# Side-chain changes in a minibinder against an acyl carrier protein

The target was an acyl carrier protein from Oxalobacteraceae, a member of the family that holds growing acyl chains during biosynthesis. The site comprised a mostly helical stretch, with exposed nonpolar side chains among acidic ones, and a nearby loop.

Target sequence: MTTYERLKQILVSEYQLAPEKLTPDARLEELGVDSLGVMELLFQVEDEFDIRLPSDQVELPTIGDVVDYIDRLVAEQHAETSSGSGIVQPPAQSVQKTAGASSGRTA

Starting binder, 80 residues: PPFPYFSEKVFREVLRDSKDIMPRVRRLVKRLKERGLEEGLVLNVASFVRKAAEKKFPGEEEKADMLVYIFYYLAYYANN

Predicted structure:
């Protein structure tokens, strides 16, 4: 699913917003999302997209702005796992286990 | 001024009158603790709490300040 579709699911389920109103140019304030609601949304986005919010101040007036923000953070924070940090990674064995669970000893 | 001129009356009034937003503030604090209370992130969340406080208590700067203080207290001093 796209970032946009995943964000819409959160807004429908958690904010009780009508799906047909959730266009990329829709403004969060006009949808009734207050300042705490924006912050709550961004923390839910952390869980959904496995990212960390930076300490930088940002303005995210529309749904499209939130989507673009999420996409940027995913690209920045997942780069070392998706692009083979530092060098071209040949077809690696993608074992179901995470690298963090195994260090080359017991685990 | 800072919290040392704390007014118990204002504190109780804010707790009574912010029951609708206090659970949301508590959830934000819990998330900040899970993220290690990064100073910049705490300040950013505090600015959103301030906006909510000013909207809840328009023209009542002391009450808005108290709500923001309660946010900081929950983040740094309370064990929730």
């Amino acid at each position: 699913m796209t970032t946009y579709e995943r964000l819409k699911q959160i807004l429908v389920s958690e904010y009780q917003l009508a799906p047909e109103k959730l266009t990329p140019d829709a403004r969060l304030e006009e949808l009734g999302v207050d300042s705490l609601g924006v912050m709550e949304l961004l923390f839910q986005v952390e869980d959904e997209f496995d990212i960390r919010l930076p300490s930088d101040q940002v303005e995210l007036p529309t749904i499209g702005d939130v989507v673009d923000y999420i996409d940027r953070l995913v690209a920045e924070q997942h780069a070392e796992t998706s692009s083979g940090s530092g060098i071209v990674q040949p077809p690696a064995q993608s074992v179901q286990k995470t690298a963090g669970a195994s260090s080359g000893r017991t685990a | 001024p800072p919290f040392p001129y704390f007014s118990e009356k204002v504190f109780r009034e804010v707790l009574r009158d912010s029951k609708d937003i206090m659970p949301r503030v508590r959830r934000l604090v819990k998330r900040l603790k899970e993220r290690g209370l990064e100073e910049g992130l705490v300040l950013n969340v505090a600015s959103f709490v301030r906006k909510a406080a000013e909207k809840k208590f328009p023209g009542e700067e002391e009450k808005a300040d108290m709500l923001v203080y309660i946010f900081y207290y929950l983040a740094y001093y309370a064990n929730n």

The binder met the site with helices 1 and 2. Each round tested one change against the running best, which was initially the starting design. All structures and effects described here were computational predictions, and real binding may differ.

## Contacts around the target's Phe43 and Leu36

Round 1 changed leucine 32 to lysine in binder helix 1, where the leucine had only grazed the target's Phe43. Predicted binding after this change was much weaker. Lys32 found no stable partner, and the binder's Leu41 lost its packing on Phe43. A charge at the edge of this nonpolar cluster probably unsettled it.

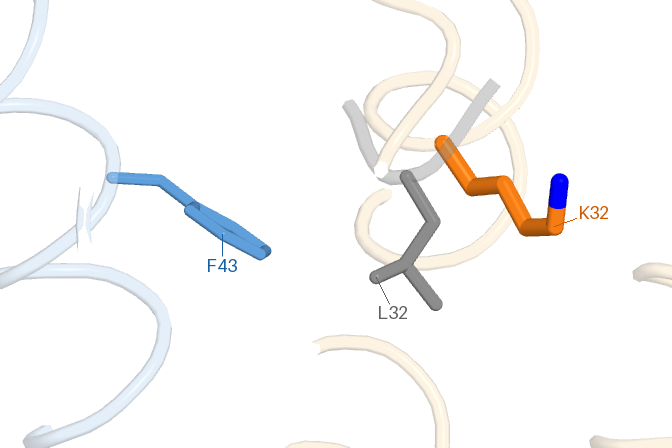
Leucine 32 to lysine near the target's Phe43, with the old side chain in gray, the new one in orange and target residues in blue. Each close-up shows one of several predicted models, with close polar atoms joined by dashes; some don't hold up in repeat predictions, and the text doesn't count them.

Round 2 changed valine 49 to proline in helix 2, at a point of slight contact with the target's Leu36. With proline present, modeled binding appeared diminished. Pro49 did pack on Leu36, and the binder's Arg35 reached the target's Arg52. However, proline lacks the backbone hydrogen that a helix uses for bonding, and the resulting strain may have outweighed these gains.

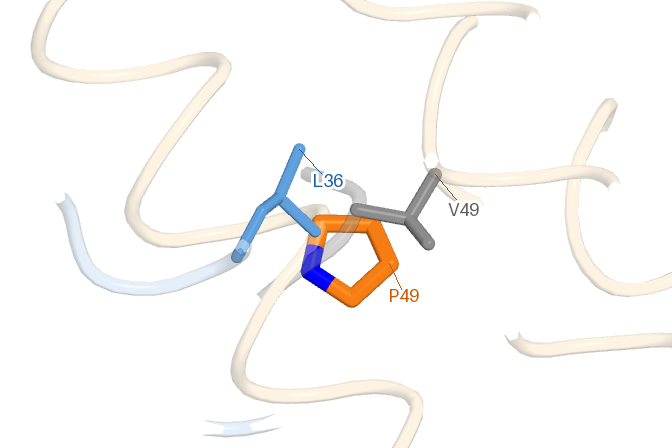
Valine 49 to proline beside the target's Leu36.

Round 3 changed aspartate 17 to glutamate, at a helix 1 position with no lasting target contact. The change was predicted to be affinity-neutral. Glu17 kept the same charge and likewise stayed clear of the target, so the starting design remained the running best.

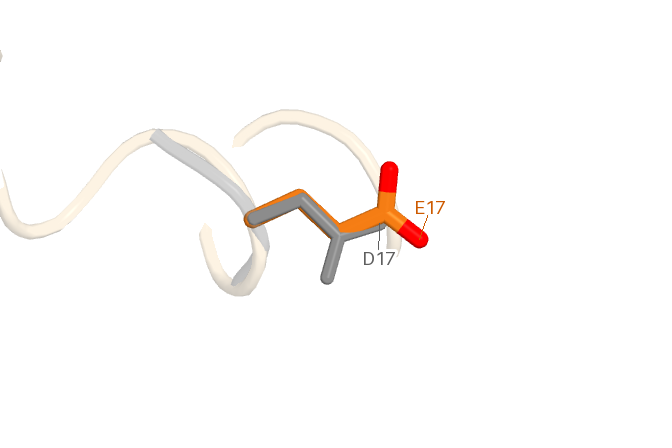
Aspartate 17 to glutamate, with the old binder laid onto the new pose and no target residue near enough to draw.

Round 4 changed leucine 28 to asparagine. This helix 1 leucine had rested on the target's Met39, Glu40 and Phe43. Next to the running best, the variant was predicted to bind worse. Asn28 kept only Met39. Although some packing appeared elsewhere, the binder's Ile21 left Leu36, its Leu41 left Phe43, and its Arg24 lost the salt bridge to Glu40. A short polar amide was probably a poor cover for this nonpolar surface.

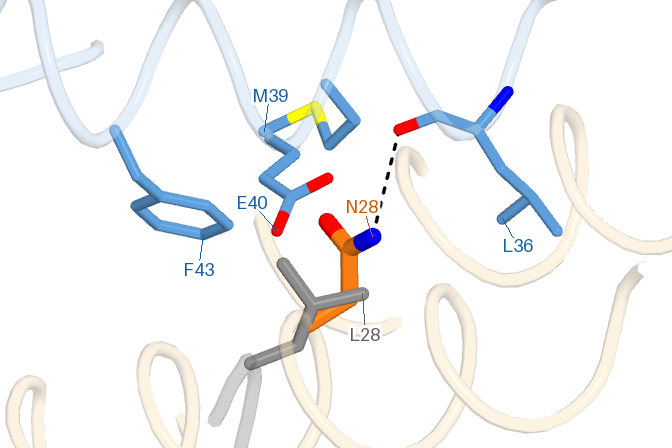
Leucine 28 to asparagine among the target's Leu36, Met39, Glu40 and Phe43.

Round 5 changed isoleucine 21 to phenylalanine in helix 1, where the isoleucine had packed on the target's Leu36. Predicted affinity stayed about the same. Phe21 made the same contact without finding another, suggesting that either nonpolar side chain could serve. The change was not kept.

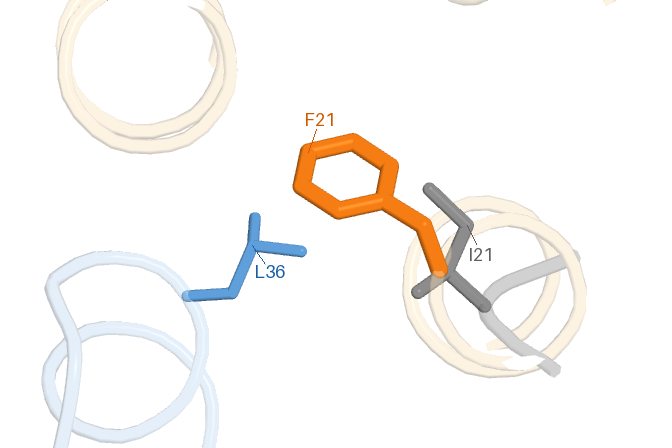
Isoleucine 21 to phenylalanine against the target's Leu36.

Round 6 changed alanine 52 to phenylalanine in helix 2. The alanine had also touched the target's Leu36. Modeling suggested that the binder gained affinity, and this variant became the running best. Phe52 packed on both Leu36 and Asp34. The binder's Ser47 also met the target's Gln57, and its Lys55 formed a salt bridge with Glu29. The ring probably covered surface that a methyl group had left exposed.

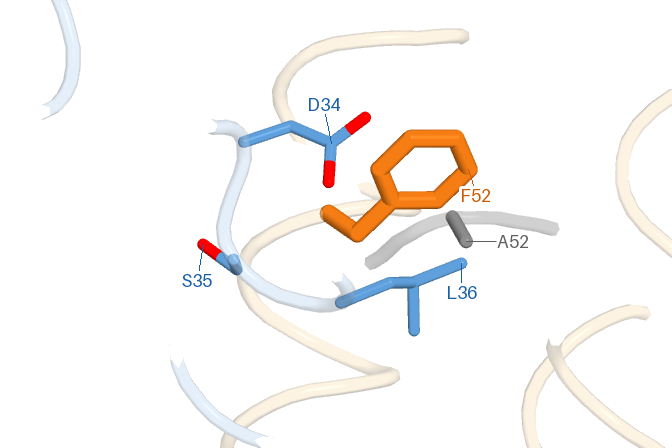
Alanine 52 to phenylalanine near the target's Asp34, Ser35 and Leu36.

## The target's loop and the neighboring helical face

Round 7 changed leucine 41 to isoleucine in helix 2, where the leucine had lain against the target's Phe43. Binding after this change was computed to be weaker. Ile41 kept Phe43 and added Leu53, but the binder's Asn44 lost its hydrogen bond to the backbone of Asp56. Branching closer to the backbone may have shifted how the helix sat against the loop.

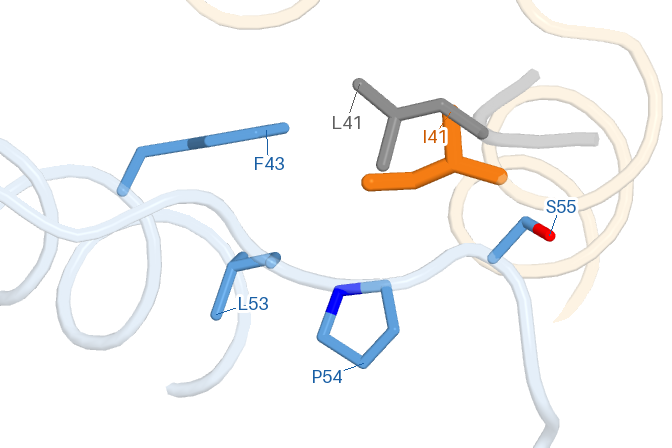
Leucine 41 to isoleucine near the target's Phe43, Leu53, Pro54 and Ser55.

Round 8 changed glutamate 38 to lysine, in a binder loop position that had made no consistent target contact. With lysine present, predicted binding appeared essentially unaffected, and the change was set aside. Lys38 merely brushed the target's Ser55, while the binder's Asn44 and Ser47 lost their contacts with Pro54 and Gln57, respectively. Positive charge can suit an acidic target, but this one found no acidic partner.

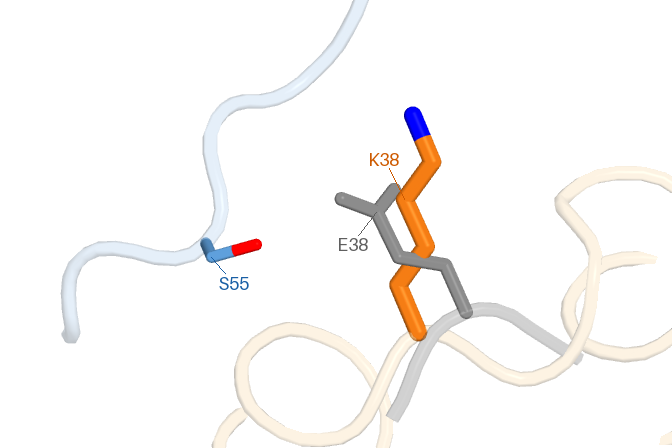
Glutamate 38 to lysine near the target's Ser55.

Round 9 changed arginine 31 to proline in helix 1. The arginine had packed on the target's Phe43, hydrogen-bonded to its backbone, and formed salt bridges with Glu46 and Asp47. The prediction marked the change as affinity-reducing. Pro31 kept only the packing. The binder's Leu41 left Phe43 and its Ser47 left Gln57, although its Leu43 gained a backbone hydrogen bond to Gln57. Distortion of the helix was a plausible cause, and the lost polar contacts need not have been responsible.

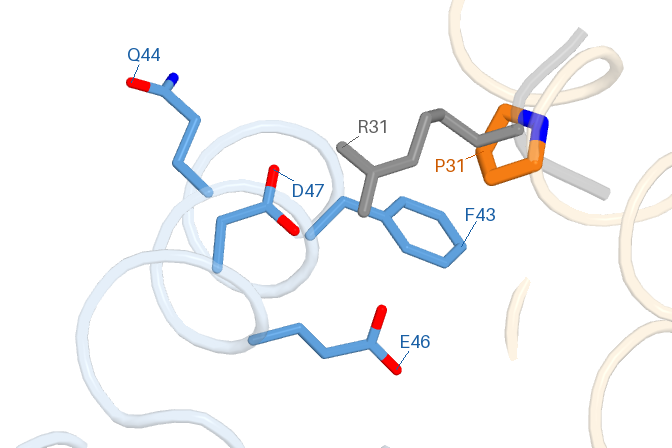
Arginine 31 to proline near the target's Phe43, Gln44, Glu46 and Asp47.

Round 10 again changed valine 49 to proline, now with Phe52 in the binder. The valine still only skimmed the target's Leu36. Next to the running best, the variant was expected to bind far worse. Pro49 packed on Leu36 and the binder's Arg35 bonded to the backbone of Leu53, but Leu41 and Val45 both left the target's Phe43, and Asn44 lost its bond to Pro54. These losses along helix 2 were consistent with a disturbed backbone.

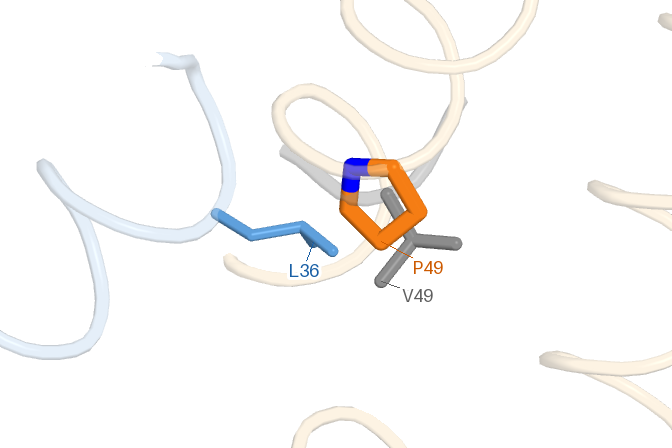
Valine 49 to proline beside the target's Leu36.

Round 11 changed asparagine 44 to leucine in helix 2. The asparagine had hydrogen-bonded to the backbone of the target's Pro54 and Asp56 and packed on Gln57. Predicted affinity went up, making this variant the running best. Leu44 packed on Met39 and Leu53 instead. Elsewhere in the binder, Leu41 reached Leu53, Leu32 settled on Phe43, and Arg35 paired with Asp47, while Arg31 gave up Glu46. Extending the nonpolar core was apparently worth more than hydrogen bonds to the loop, which water could also supply.

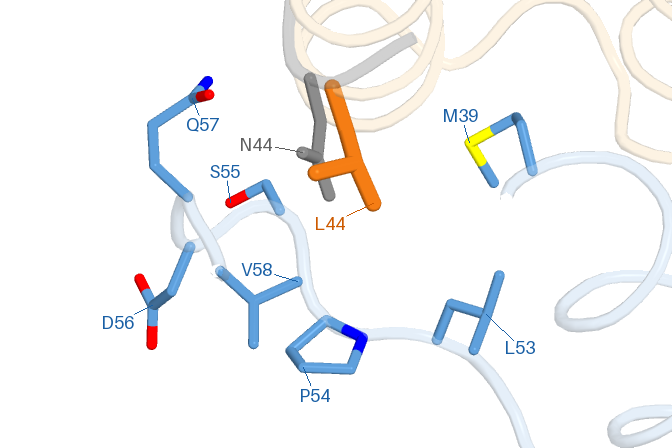
Asparagine 44 to leucine near the target's Met39 and the loop from Leu53 to Val58.

Round 12 changed lysine 51 to arginine in helix 2, where the lysine had lightly touched the target's Ser35, Val58 and Glu59. Modeling suggested that the binder roughly retained its affinity, and the change was not adopted. Arg51 hydrogen-bonded to the backbone of Val58, while the binder's Leu32 slipped off Phe43. Either long, basic side chain seemed acceptable at this edge.

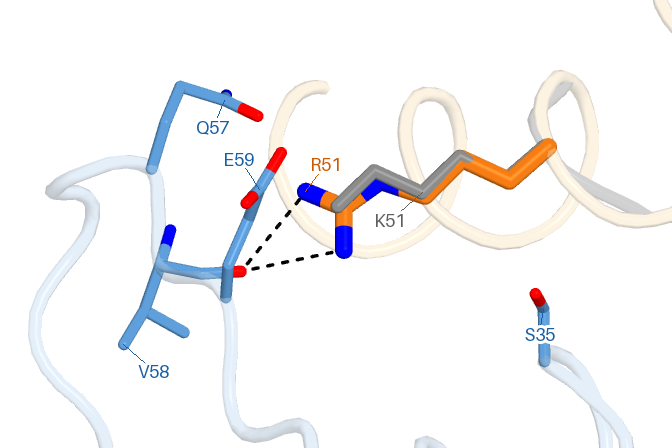
Lysine 51 to arginine near the target's Ser35, Gln57, Val58 and Glu59, with the old binder laid onto the new pose.

## The nonpolar center and its margins

Round 13 changed leucine 32 to histidine, with the leucine now packed on the target's Phe43. Predicted binding after this change was much weaker. His32 made only glancing contact with Phe43, and the binder's Arg35 gained packing on Glu46. As with lysine, a polar group seemed to fit badly here, perhaps because the position also supported the binder's own packing.

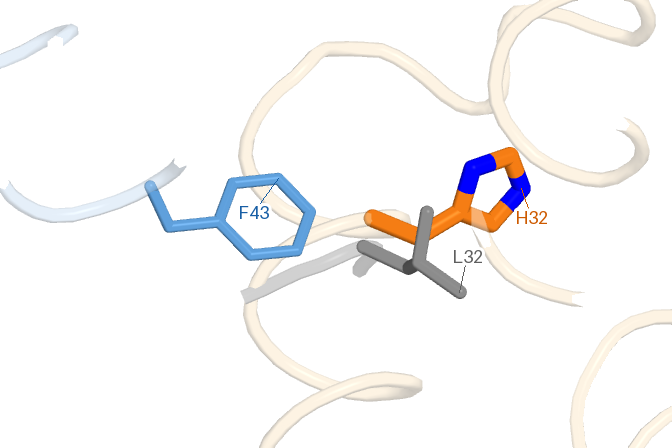
Leucine 32 to histidine near the target's Phe43.

Round 14 changed valine 45 to tyrosine in helix 2, where the valine had sat against the target's Met39 and Phe43. With tyrosine present, computed binding appeared diminished. Tyr45 kept both contacts and the binder's Arg31 regained Glu46, but in helix 1, Ile21, Leu28 and Leu32 lost their packing on Leu36, Glu40 and Phe43, respectively. The large ring probably crowded a space that valine already filled.

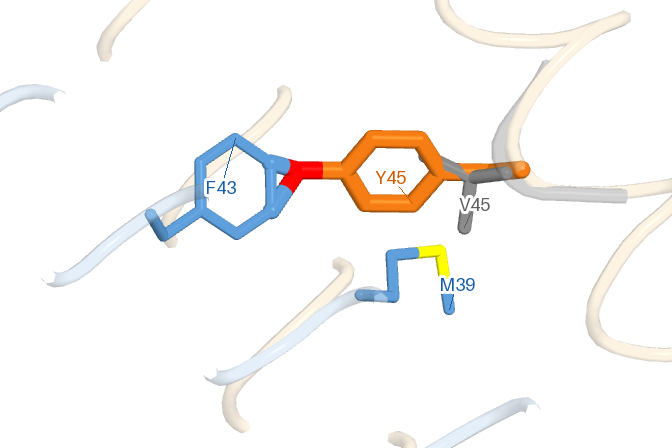
Valine 45 to tyrosine against the target's Met39 and Phe43, with the old binder laid onto the new pose.

Round 15 changed leucine 32 to valine, again replacing the side chain that packed on the target's Phe43. The change was predicted to be affinity-neutral and was not kept. Val32 scarcely reached Phe43; the binder's Lys51 gained a salt bridge to Glu59, and its Arg35 lost one to Asp47. Since valine and histidine both loosened the Phe43 contact, nonpolar character seemed to matter more than that contact itself.

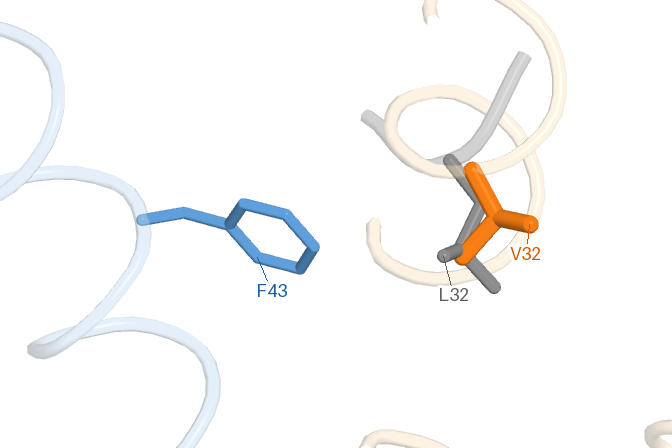
Leucine 32 to valine near the target's Phe43.

Round 16 changed valine 25 to serine in helix 1, where the valine had been in marginal contact with the target's Leu36. The variant was predicted to bind about as well as the running best, which stayed in place. Ser25 had no persistent target contact. The binder's Ile21, Arg24 and Leu32 lost contacts with Leu36, Glu40 and Phe43, respectively, while its Arg35 reached Arg52. The contacts did not explain why these losses cost so little.

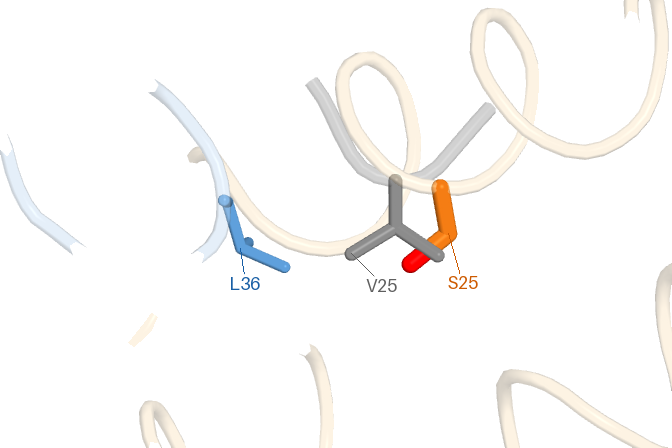
Valine 25 to serine near the target's Leu36.

Round 17 changed glycine 40 to leucine in helix 2, where the glycine had just brushed the target's Ser55. Predicted affinity went down. Leu40 came no nearer to packing on Ser55, while the binder's Leu41 left Phe43 and Leu53 and its Leu32 left Phe43. The added bulk may have displaced this end of the helix.

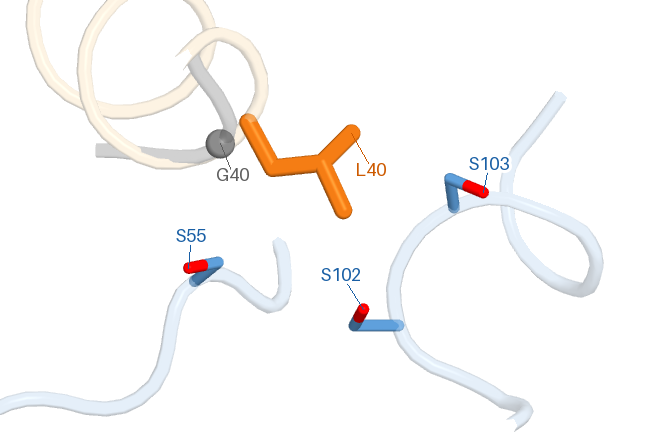
Glycine 40 to leucine near the target's Ser55, Ser102 and Ser103, with the old binder laid onto the new pose.

Round 18 changed phenylalanine 48 to alanine in helix 2. The ring had spanned the target's Ser35, Val38, Met39, Leu42 and Val58. Modeling suggested that the binder largely retained its affinity, and the change was not carried forward. Ala48 still packed on Ser35 and Met39, although the binder's Leu32 and Leu41 left Phe43 and its Val45 left Met39. New contacts may have compensated: the backbones of Ala48 and Phe52 bonded to Ser35, Leu44 met Gln57, and Lys51 paired with Glu59.

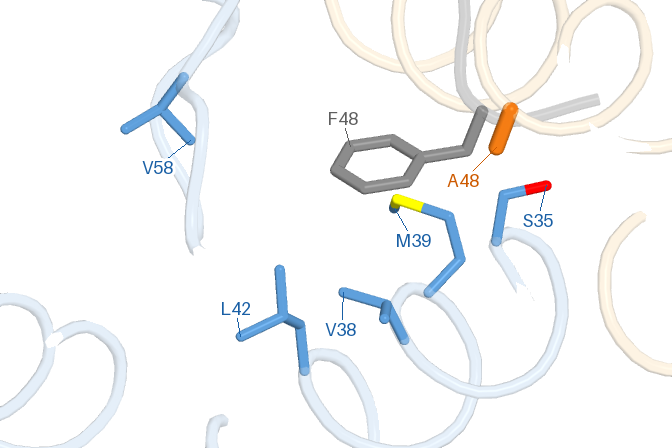
Phenylalanine 48 to alanine among the target's Ser35, Val38, Met39, Leu42 and Val58.

Round 19 changed arginine 31 to isoleucine. The arginine had packed on the target's Phe43, bonded to its backbone and paired with Asp47. Predicted binding after this change was about the same, so arginine stayed. Ile31 kept only the packing, and the binder's Leu32 lost Phe43. Isoleucine thus shed the polar contacts at little cost, suggesting that proline's penalty had come from the backbone.

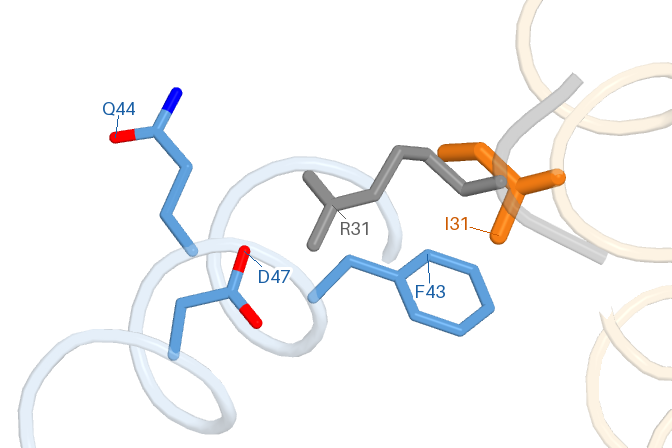
Arginine 31 to isoleucine near the target's Phe43, Gln44 and Asp47.

## The complex and the preferences of the site

The best design overall carried two changes, alanine 52 to phenylalanine and asparagine 44 to leucine. It was predicted to bind far better than the starting design, and its interface was modeled with confidence.

Final binder sequence: PPFPYFSEKVFREVLRDSKDIMPRVRRLVKRLKERGLEEGLVLLVASFVRKFAEKKFPGEEEKADMLVYIFYYLAYYANN

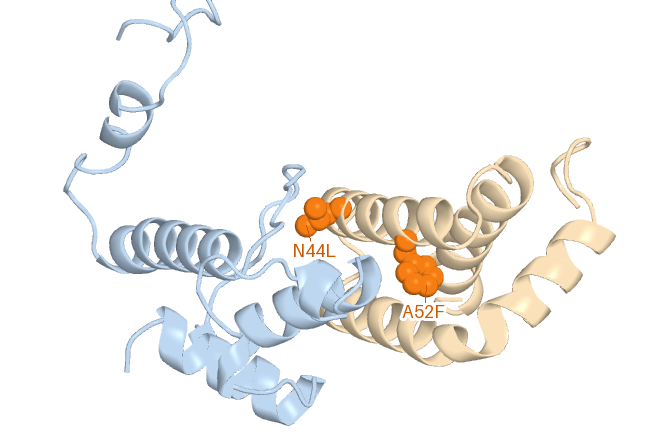
The final complex, with the target in pale blue, the binder in pale orange and the side chains that differ from the start as orange spheres.

The predictions favored continuous nonpolar cover over the target's Leu36, Met39, Phe43 and Leu53. In the binder, this meant leucines at 28, 41 and 44, a compact valine at 45, leucine or valine at 32, isoleucine or phenylalanine at 21, and a large ring at 52. The binder's Phe48 made broad contact, yet alanine there performed similarly.

Around this core, the binder's Arg24 paired with the target's Asp34 and Glu40, Arg31 with Asp47, Arg35 with Glu46 and Asp47, and Lys55 with Glu29. Basic residues suited this acidic rim, although the charge at 31 was dispensable and an unpaired lysine at 38 brought no gain. The predictions disfavored polar side chains at binder positions 28 and 32, extra bulk at 40 and 45, isoleucine at 41, and proline within either contacting helix.